User: The target is a bacterial SUI1 domain-containing protein.

Target sequence: MSTTRLVFSTACDNRCKKCGKALKKCRCIASSQLKTKAPNQTIKIQYEKKGRKGNGVCVITNLTLPSAELKTLAKELKTKCGSGGSIKDQQIEIQGDHREIIKAALEEKQYKVKIAGA

Starting nanobody, numbered sequentially rather than by an antibody scheme: QVQLQESGGGLVQAGGSLRLSCAASGRTSSIRAMGWFRQAPGKEREFVATISWFFGVPYYTDSVKGRFTISRDNAKNTVYLQMNSLKPDDTAVYYCAAIREYTDDYPDEEYYDYWGQGTQVTVSS

Backbone model:
């Protein structure tokens, strides 16, 4: 269509015209990409060395969780691994090489998981 | 197909306690959170509490914080609502609800995919 974009409507365009809800809450056919990807996204575990031999971190990415659930997951992983860790940008970092322990813990929560660079 | 069955409703005096249960059956592996909404006569249904299934993170509406406790038993596919210090304003039909996807907006009932038939809670003064 030649003119699908109307004037200046960014604030109003964030709502679904069919159901009236914000696009992130909409369950209509034209729902956001985020909703269609979250349930099936494969979690990635990567072991990264921080410039010192033998002292790396496991970085867990592709987590799509509310803040409180993400904090709970990080706490559980630190406990199971016996290590420190942190959350950055929706990613969890766990000190040391614990890739297999982390993979098993996530699989118990019904995630698909891959270890990168294996 | 998930079915939800509430139990534990009834009549209780103000200041008293009740414990509601909701058992899930069917394809329960799809559940990511379960919780409770309530509807008083003449009012819209409102959020009470939800708990995320695999993380155990509880969420409450402000009016019930400190009085109600949500918990779950994953092995029994059951969620519980312990209601203490009940007030007449807590009188309502309580509905169990379940959701297939984690969300940052558990109070919005439109995210909930499965609903029970409801159980009546009546708090007398």
């Amino acid at each position: 269509m030649s003119t699908t974009r109307l004037v200046f409507s960014t604030a109003c365009d964030n709502r679904c015209k069919k159901c009236g809800k914000a696009l992130k809450k909409c369950r209509c056919i034209a729902s956001s990409q985020l909703k269609t990807k979250a349930p099936n996204q494969t979690i990635k575990i990567q072991y990264e060395k921080k410039g010192r031999k033998g002292n790396g971190v496991c970085v867990i990415t592709n987590l799509t969780l509310p803040s409180a659930e993400l904090k709970t997951l990080a706490k559980e992983l630190k406990t199971k691994c016996g290590s420190g860790g942190s959350i950055k940008d929706q990613q969890i970092e766990i000190q040391g090489d614990h890739r297999e322990i982390i993979k098993a813990a996530l699989e118990e929560k019904q995630y698909k998981v891959k270890i990168a660079g294996a | 197909q998930v079915q939800l069955q509430e139990s534990g409703g009834g009549l209780v005096q103000a200041g008293g306690s009740l414990r509601l249960s909701c058992a899930a059956s069917g394809r329960t592996s799809s559940i990511r959170a379960m919780g409770w909404f309530r509807q008083a006569p003449g009012k819209e249904r409102e959020f009470v509490a939800t708990i995320s299934w695999f993380f155990g993170v509880p969420y409450y509406t402000d009016s019930v914080k400190g009085r109600f406790t949500i918990s779950r038993d994953n092995a029994k596919n059951t969620v519980y609502l312990q209601m203490n210090s009940l007030k007449p304003d807590d009188t309502a039909v309580y509905y169990c609800a379940a959701i297939r996807e984690y969300t940052d907006d558990y109070p919005d009932e439109e995210y909930y995919d499965y609903w029970g038939q409801g159980t009546q809670v009546t708090v007398s003064s």

Advisor: Every structure and outcome here is a computed prediction, not a measurement.

User: Will the target be bound less tightly after Y111N in the binder?

Advisor: Yes, less tightly, by prediction. In CDR3, Y111 rests against target R27 and hydrogen-bonds to it through its backbone. N111 does the same with target K37 in a shifted pose. Binder D113 gains a salt bridge to K37, but binder Y59 loses its hydrogen bond to target E69 and binder Y102 leaves target P66. Those losses may outweigh the gain.

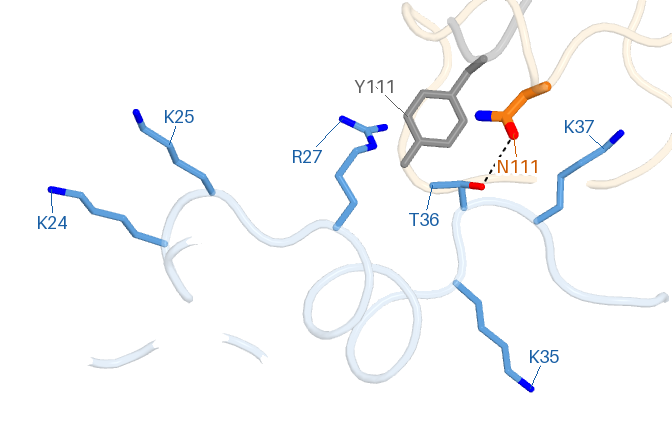
Y111N near target R27 and K37, with the old side chain gray, the new one orange and target residues blue. Dashes in these pictures mark polar contacts in a single prediction; the discussion ignores those that don't recur across predictions.

User: If S52G were the only difference from the starting design, would binding remain the same?

Advisor: No, it is predicted to decrease sharply. S52 in CDR2 touches and hydrogen-bonds to target E69. Glycine has no hydroxyl to offer that carboxylate and makes the backbone more flexible, which may be why no reliable pose emerges.

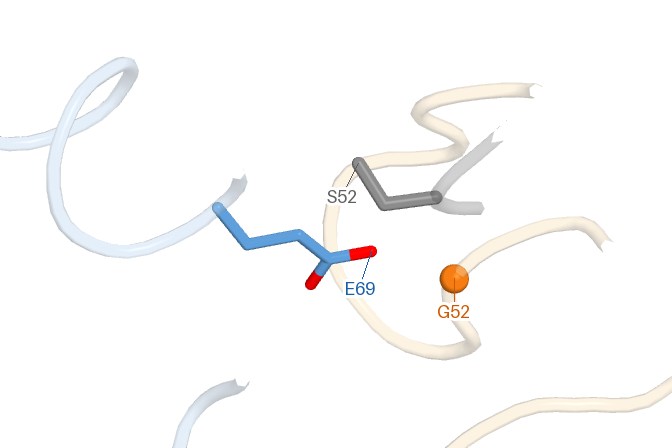
S52G beside target E69.

User: How's binding affected by Y111L?

Advisor: Positively, in the prediction, so this mutant becomes the current lead. Leucine gives up tyrosine's contacts with target R27 and finds no steady partner, while binder Y106 loses its hydrogen bond to target E69. The contacts don't explain the gain.

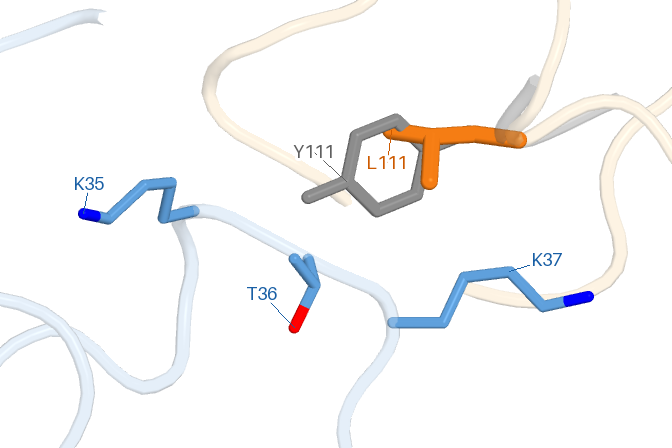
Y111L near target K35, T36 and K37, with the old binder laid onto the new pose.

User: Will the target be bound less tightly after adding T103D?

Advisor: Yes, far less tightly, the model predicts. T103 in CDR3 only grazes target T36 and P66, yet the mutant cannot be placed with confidence. A carboxylate may be costly to shield from water here, or it may alter the loop's shape.

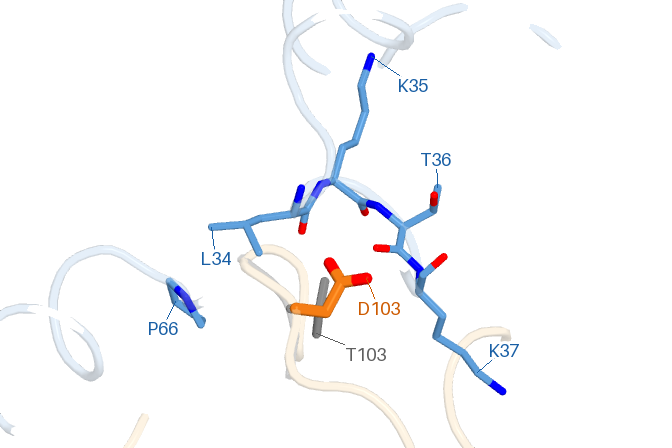
T103D laid onto the earlier pose, near target T36 and P66.

User: If R32D/F55Y/E101R were the only difference from the current lead, would binding remain the same?

Advisor: No, predicted binding falls steeply. In the current lead, R32 in CDR1 brushes target Q110, F55 in CDR2 nestles among target L65, E69, T72, L73 and K109, and E101 in CDR3 lies against target K37. The mutant has no dependable pose. A hydroxyl in a largely nonpolar patch or an arginine beside a lysine could hurt, but no substitution can be singled out.

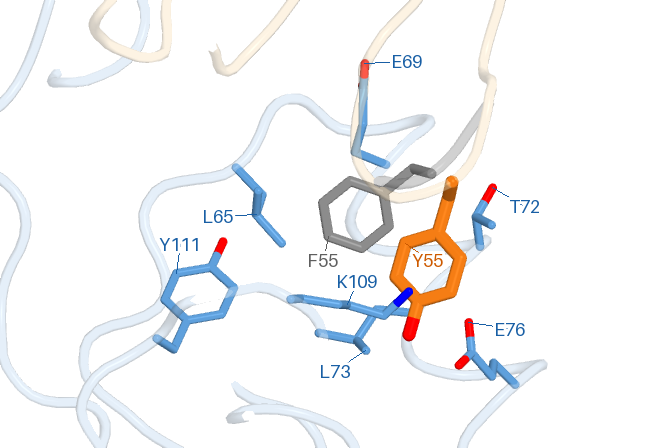
F55Y laid onto the earlier pose, near target L65, T72 and L73.

User: How's binding affected by D105L?

Advisor: It isn't, really, according to the prediction. D105 in CDR3 has no consistent target contact, and leucine only skims target L34 as the pose shifts. That seems too little burial to matter, and the substitution is not kept.

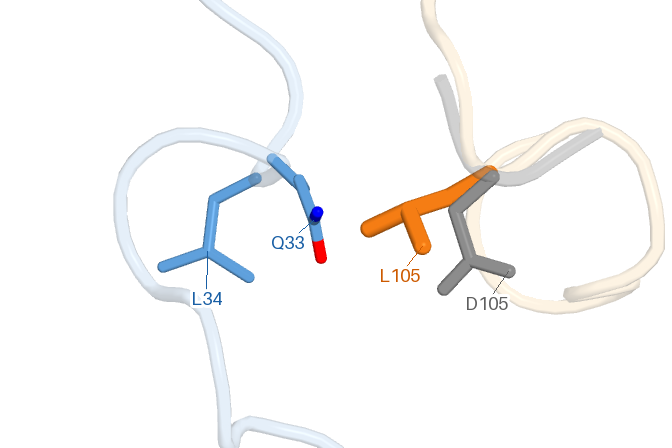
D105L near target Q33 and L34, with the old binder laid onto the new pose.

User: Will the target be bound less tightly after D104S?

Advisor: Yes, the modelled binding is much weaker. D104 in CDR3 lightly touches target L34, P66 and S67. Serine settles against P66, but the binder moves: its F54 loses a backbone hydrogen bond to target K109, and its Y102 trades P66 for a hydrogen bond to K109's backbone. New packing by binder R32 and Y59 apparently fails to compensate.

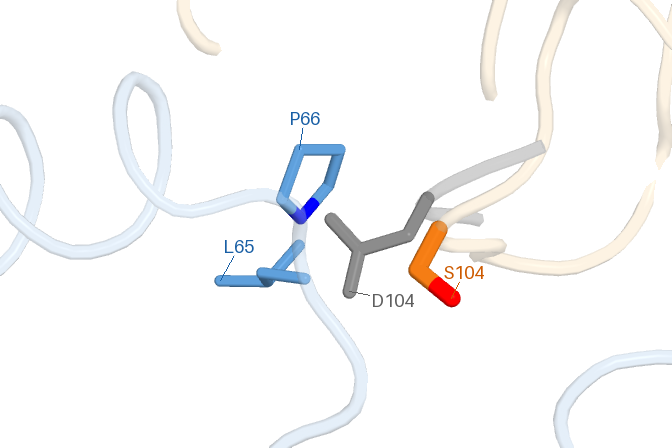
D104S near target L65 and P66, with the old binder laid onto the new pose.

User: If R100T were the only difference from the current lead, would binding remain the same?

Advisor: No, a large decrease is expected. Neither residue at this CDR3 position steadily contacts the target, yet the pose shifts much as with D104S. Binder F54 loses its hydrogen bond to target K109, and binder Y102 moves from target P66 to target K109 and Y111. R100 may help hold the loop in shape.

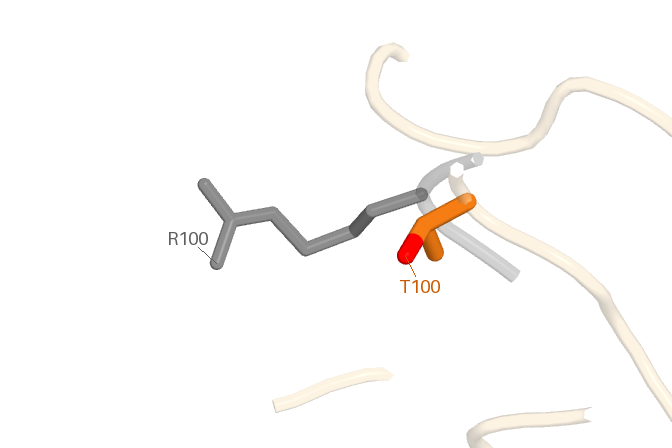
R100T, with no target residue close enough to be drawn.

User: How's binding affected by F55I/E101I/D105Q?

Advisor: Very negatively, in the prediction. The substitutions remove the binder's aromatic ring from target L65 and L73, its acid beside target K37, and an aspartate with no steady partner. No credible pose remains. Losing the ring is a plausible cause, though its effect is not isolated.

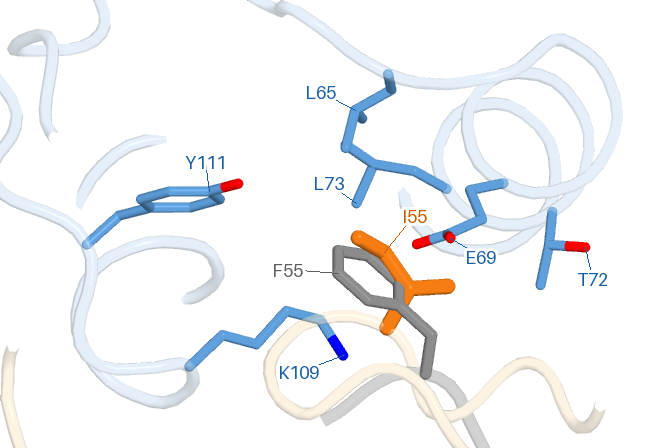
F55I near target L65, E69 and L73.

User: Will the target be bound less tightly after F55I/Y102L/D113E?

Advisor: Yes, far less tightly, as computed. Binder D113 has no regular contact in the current lead, but F55 and Y102 both lean on target L65, and Y102 also covers target P66. Smaller aliphatic side chains may not fill that surface, although the mutant's pose is too uncertain to tell.

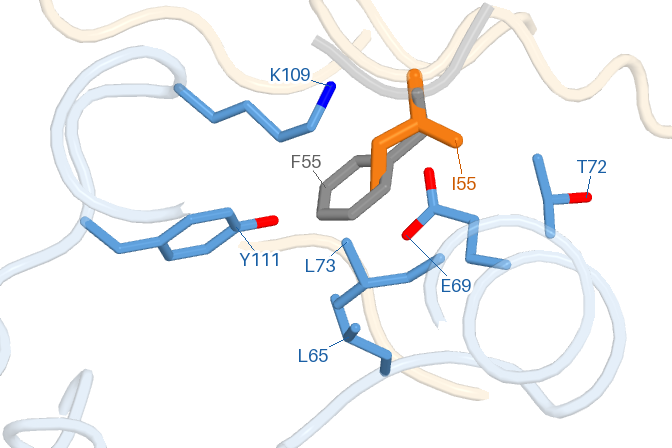
F55I near target L65, T72 and K109.

User: If E101A/D104E/D105L were the only difference from the current lead, would binding remain the same?

Advisor: No, it is predicted to increase, and these substitutions join Y111L in the current lead. In a shifted pose, binder A101 lacks glutamate's contact with target K37. Binder E104 presses on target P66 and hydrogen-bonds to the backbone of S67, residues the shorter aspartate only grazed, while binder L105 gains packing on target K35. Glutamate's reach may help, but the credit belongs to the combination, and D105L alone made little difference.

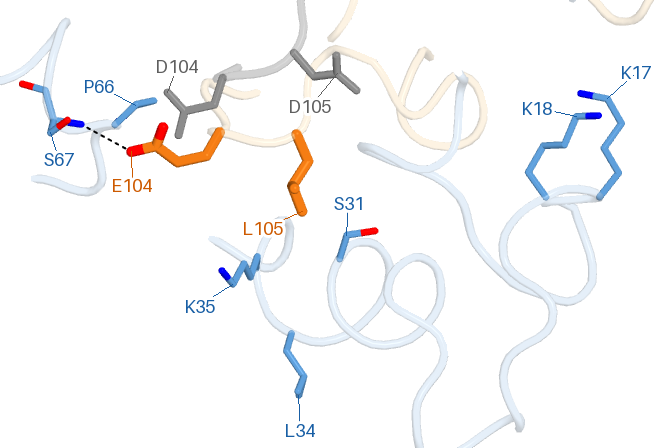
D104E and D105L near target K35, P66 and S67.

User: How's binding affected by R32Y/Y102I/D108H?

Advisor: Negatively, by a wide predicted margin. Binder position 32 moves its glancing contact from target Q110 to P66 and E69. Binder I102 keeps target L65 but exchanges P66 for target P39 and Y111, and H108 reaches target I29 where aspartate had no steady partner. Binder F55 also slips off target T72. The new contacts may come at the cost of a better pose, though the blame cannot be divided.

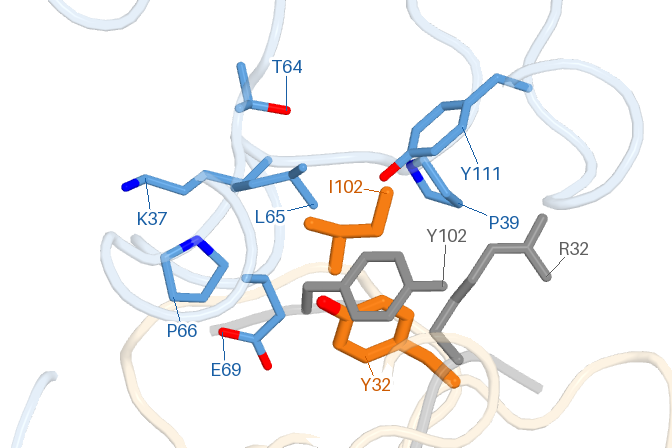
Y102I and R32Y near target P39, L65, P66 and E69.

User: Will the target be bound less tightly after S52P/E104G/D108F?

Advisor: Yes, predicted binding is far weaker, with no trustworthy pose. Proline removes the binder hydroxyl that bonds to target E69, and glycine removes the side chain reaching target P66 and S67. Binder D108 has no steady contact to lose. The result fits S52G, but any of these substitutions could contribute.

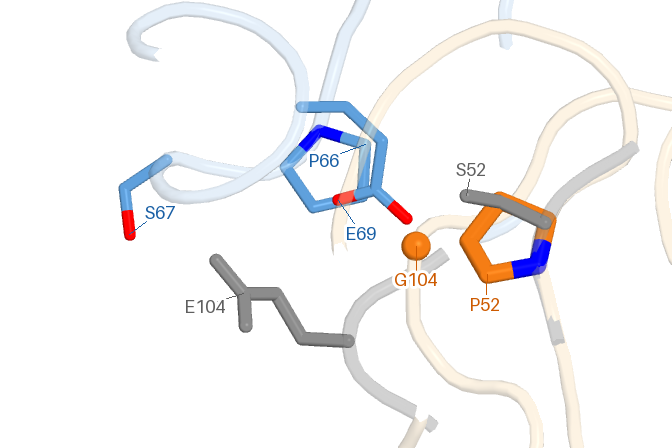
E104G and S52P laid onto the earlier pose, near target P66, S67 and E69.

User: If F55L were the only difference from the current lead, would binding remain the same?

Advisor: No, it drops greatly in the model. Leucine keeps target E69, L73 and K109 but loses L65 and T72. As the pose shifts, binder V57 takes up T72, and binder F54 loses its backbone hydrogen bond to K109. Hydrophobicity alone seems insufficient, and the patch probably needs phenylalanine's broad ring.

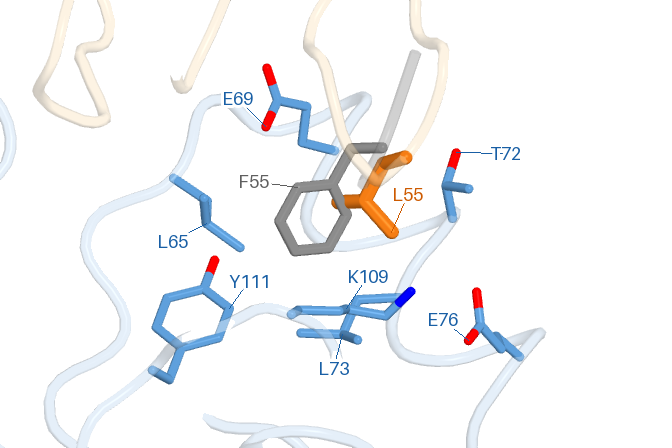
F55L among target L65, E69, T72, L73 and K109.

User: How's binding affected by F54E?

Advisor: Negatively, with a large predicted loss. F54 in CDR2 lies against target K109 and Q110. Glutamate keeps the backbone hydrogen bond to K109, but the packing disappears and the pose moves. Despite the lysine's charge, this spot appears to prefer a ring to an acid.

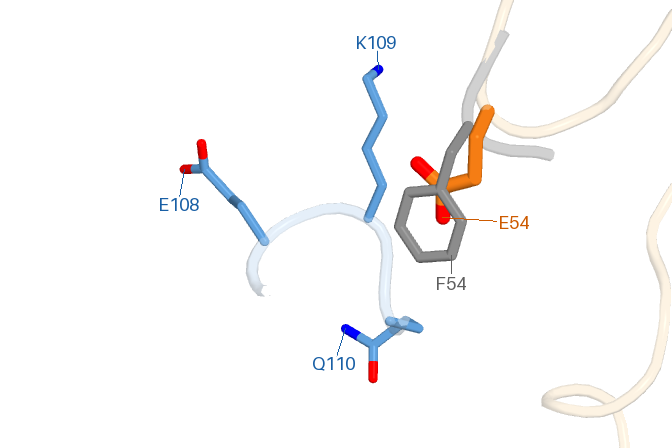
F54E near target E108, K109 and Q110.

User: Will the target be bound less tightly after L111P?

Advisor: Yes, it is expected to be bound much less tightly. In the current lead, binder L111 now rests on target T36, and with proline no convincing pose is found. Proline restricts the backbone and lacks an amide hydrogen, so it may distort CDR3.

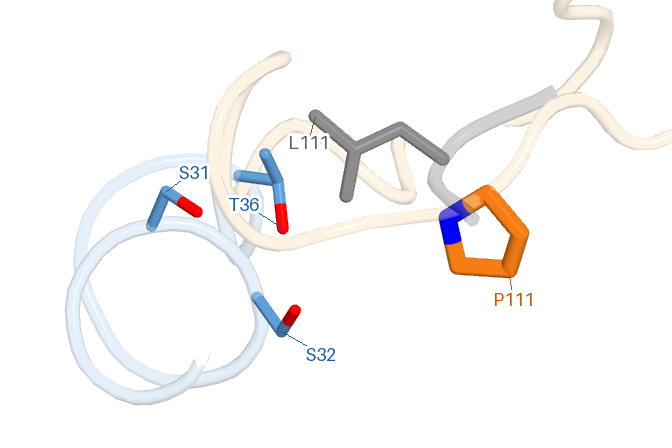
L111P laid onto the earlier pose, near target S31, S32 and T36.

User: If P107Q were the only difference from the current lead, would binding remain the same?

Advisor: No, computed binding increases, and this mutant becomes the current lead. P107 in CDR3 has no lasting target contact, whereas glutamine meets target L23. The pose adjusts and hydrogen bonds appear elsewhere: binder Y102 pairs backbone to backbone with target A38, binder T103 bonds to the backbone of target T36, and the backbone of binder L111 bonds to target K37. Removing proline may free the loop to lie along this stretch.

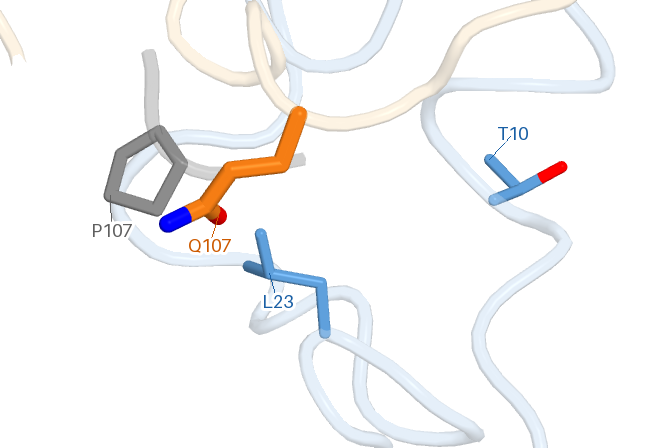
P107Q near target T10 and L23.

User: How's binding affected by Y102W?

Advisor: Very negatively, the prediction says. Tryptophan keeps target P66 and gains packing and a hydrogen bond with target E69, but gives up L65 and the backbone pairing with A38. Binder R32 and L105 gain contacts, while binder I99 and A101 leave target K37 and binder F54 loses its hydrogen bond to target K109. The larger ring seems to push the binder out of register.

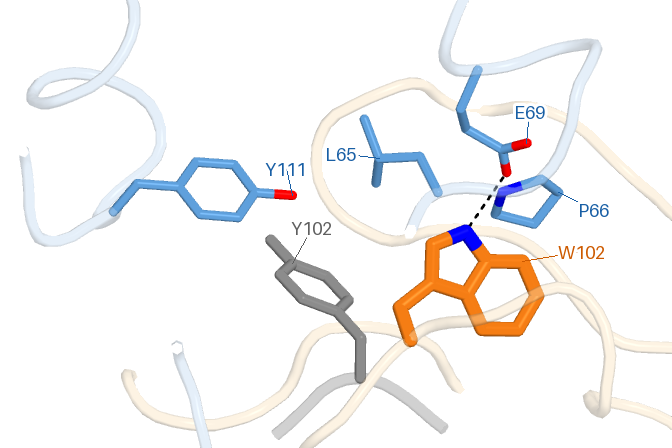
Y102W near target L65, P66, E69 and Y111.

User: Which design is best overall?

Advisor: The one carrying E101A/D104E/D105L/P107Q/Y111L. It is predicted to bind far better than the start, with a confidently modelled interface.

Final sequence: QVQLQESGGGLVQAGGSLRLSCAASGRTSSIRAMGWFRQAPGKEREFVATISWFFGVPYYTDSVKGRFTISRDNAKNTVYLQMNSLKPDDTAVYYCAAIRAYTELYQDEELYDYWGQGTQVTVSS

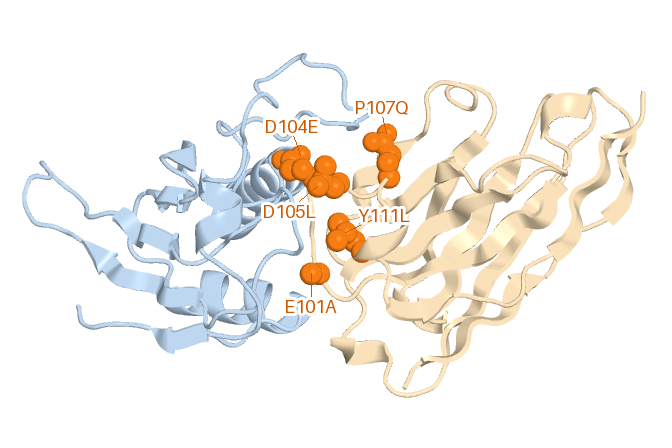
The final complex, with the target pale blue, the binder pale orange and side chains that differ from the start as orange spheres.

User: What does this target want from a binder?

Advisor: The predictions favor a CDR2 anchored on the target's helices. The hydroxyls of binder S52 and Y59 bond to target E69, with binder V57 packed alongside. Phenylalanine suits position 54, against target K109 and Q110, and position 55, across target L65, T72 and L73.

In CDR3, they favor tyrosine at 102 over target L65 and P66, and threonine at 103 bonding to the backbone of target L34 and T36. Binder A101, E104 and L105 are supported as a set, contacting target K37, P66 and K35 respectively. Glutamine at 107 meets target L23, while the backbone of binder L111 and the acid of binder D113 hold target K37.

They disfavor glycine at 52, an acid at 54 or 103, a smaller aliphatic side chain at 55, tryptophan at 102, serine at 104 and proline at 111. They also prefer arginine to threonine at 100, although it ends up near the like charge of target K37, so a residue with no obvious favorable contact may still be worth keeping.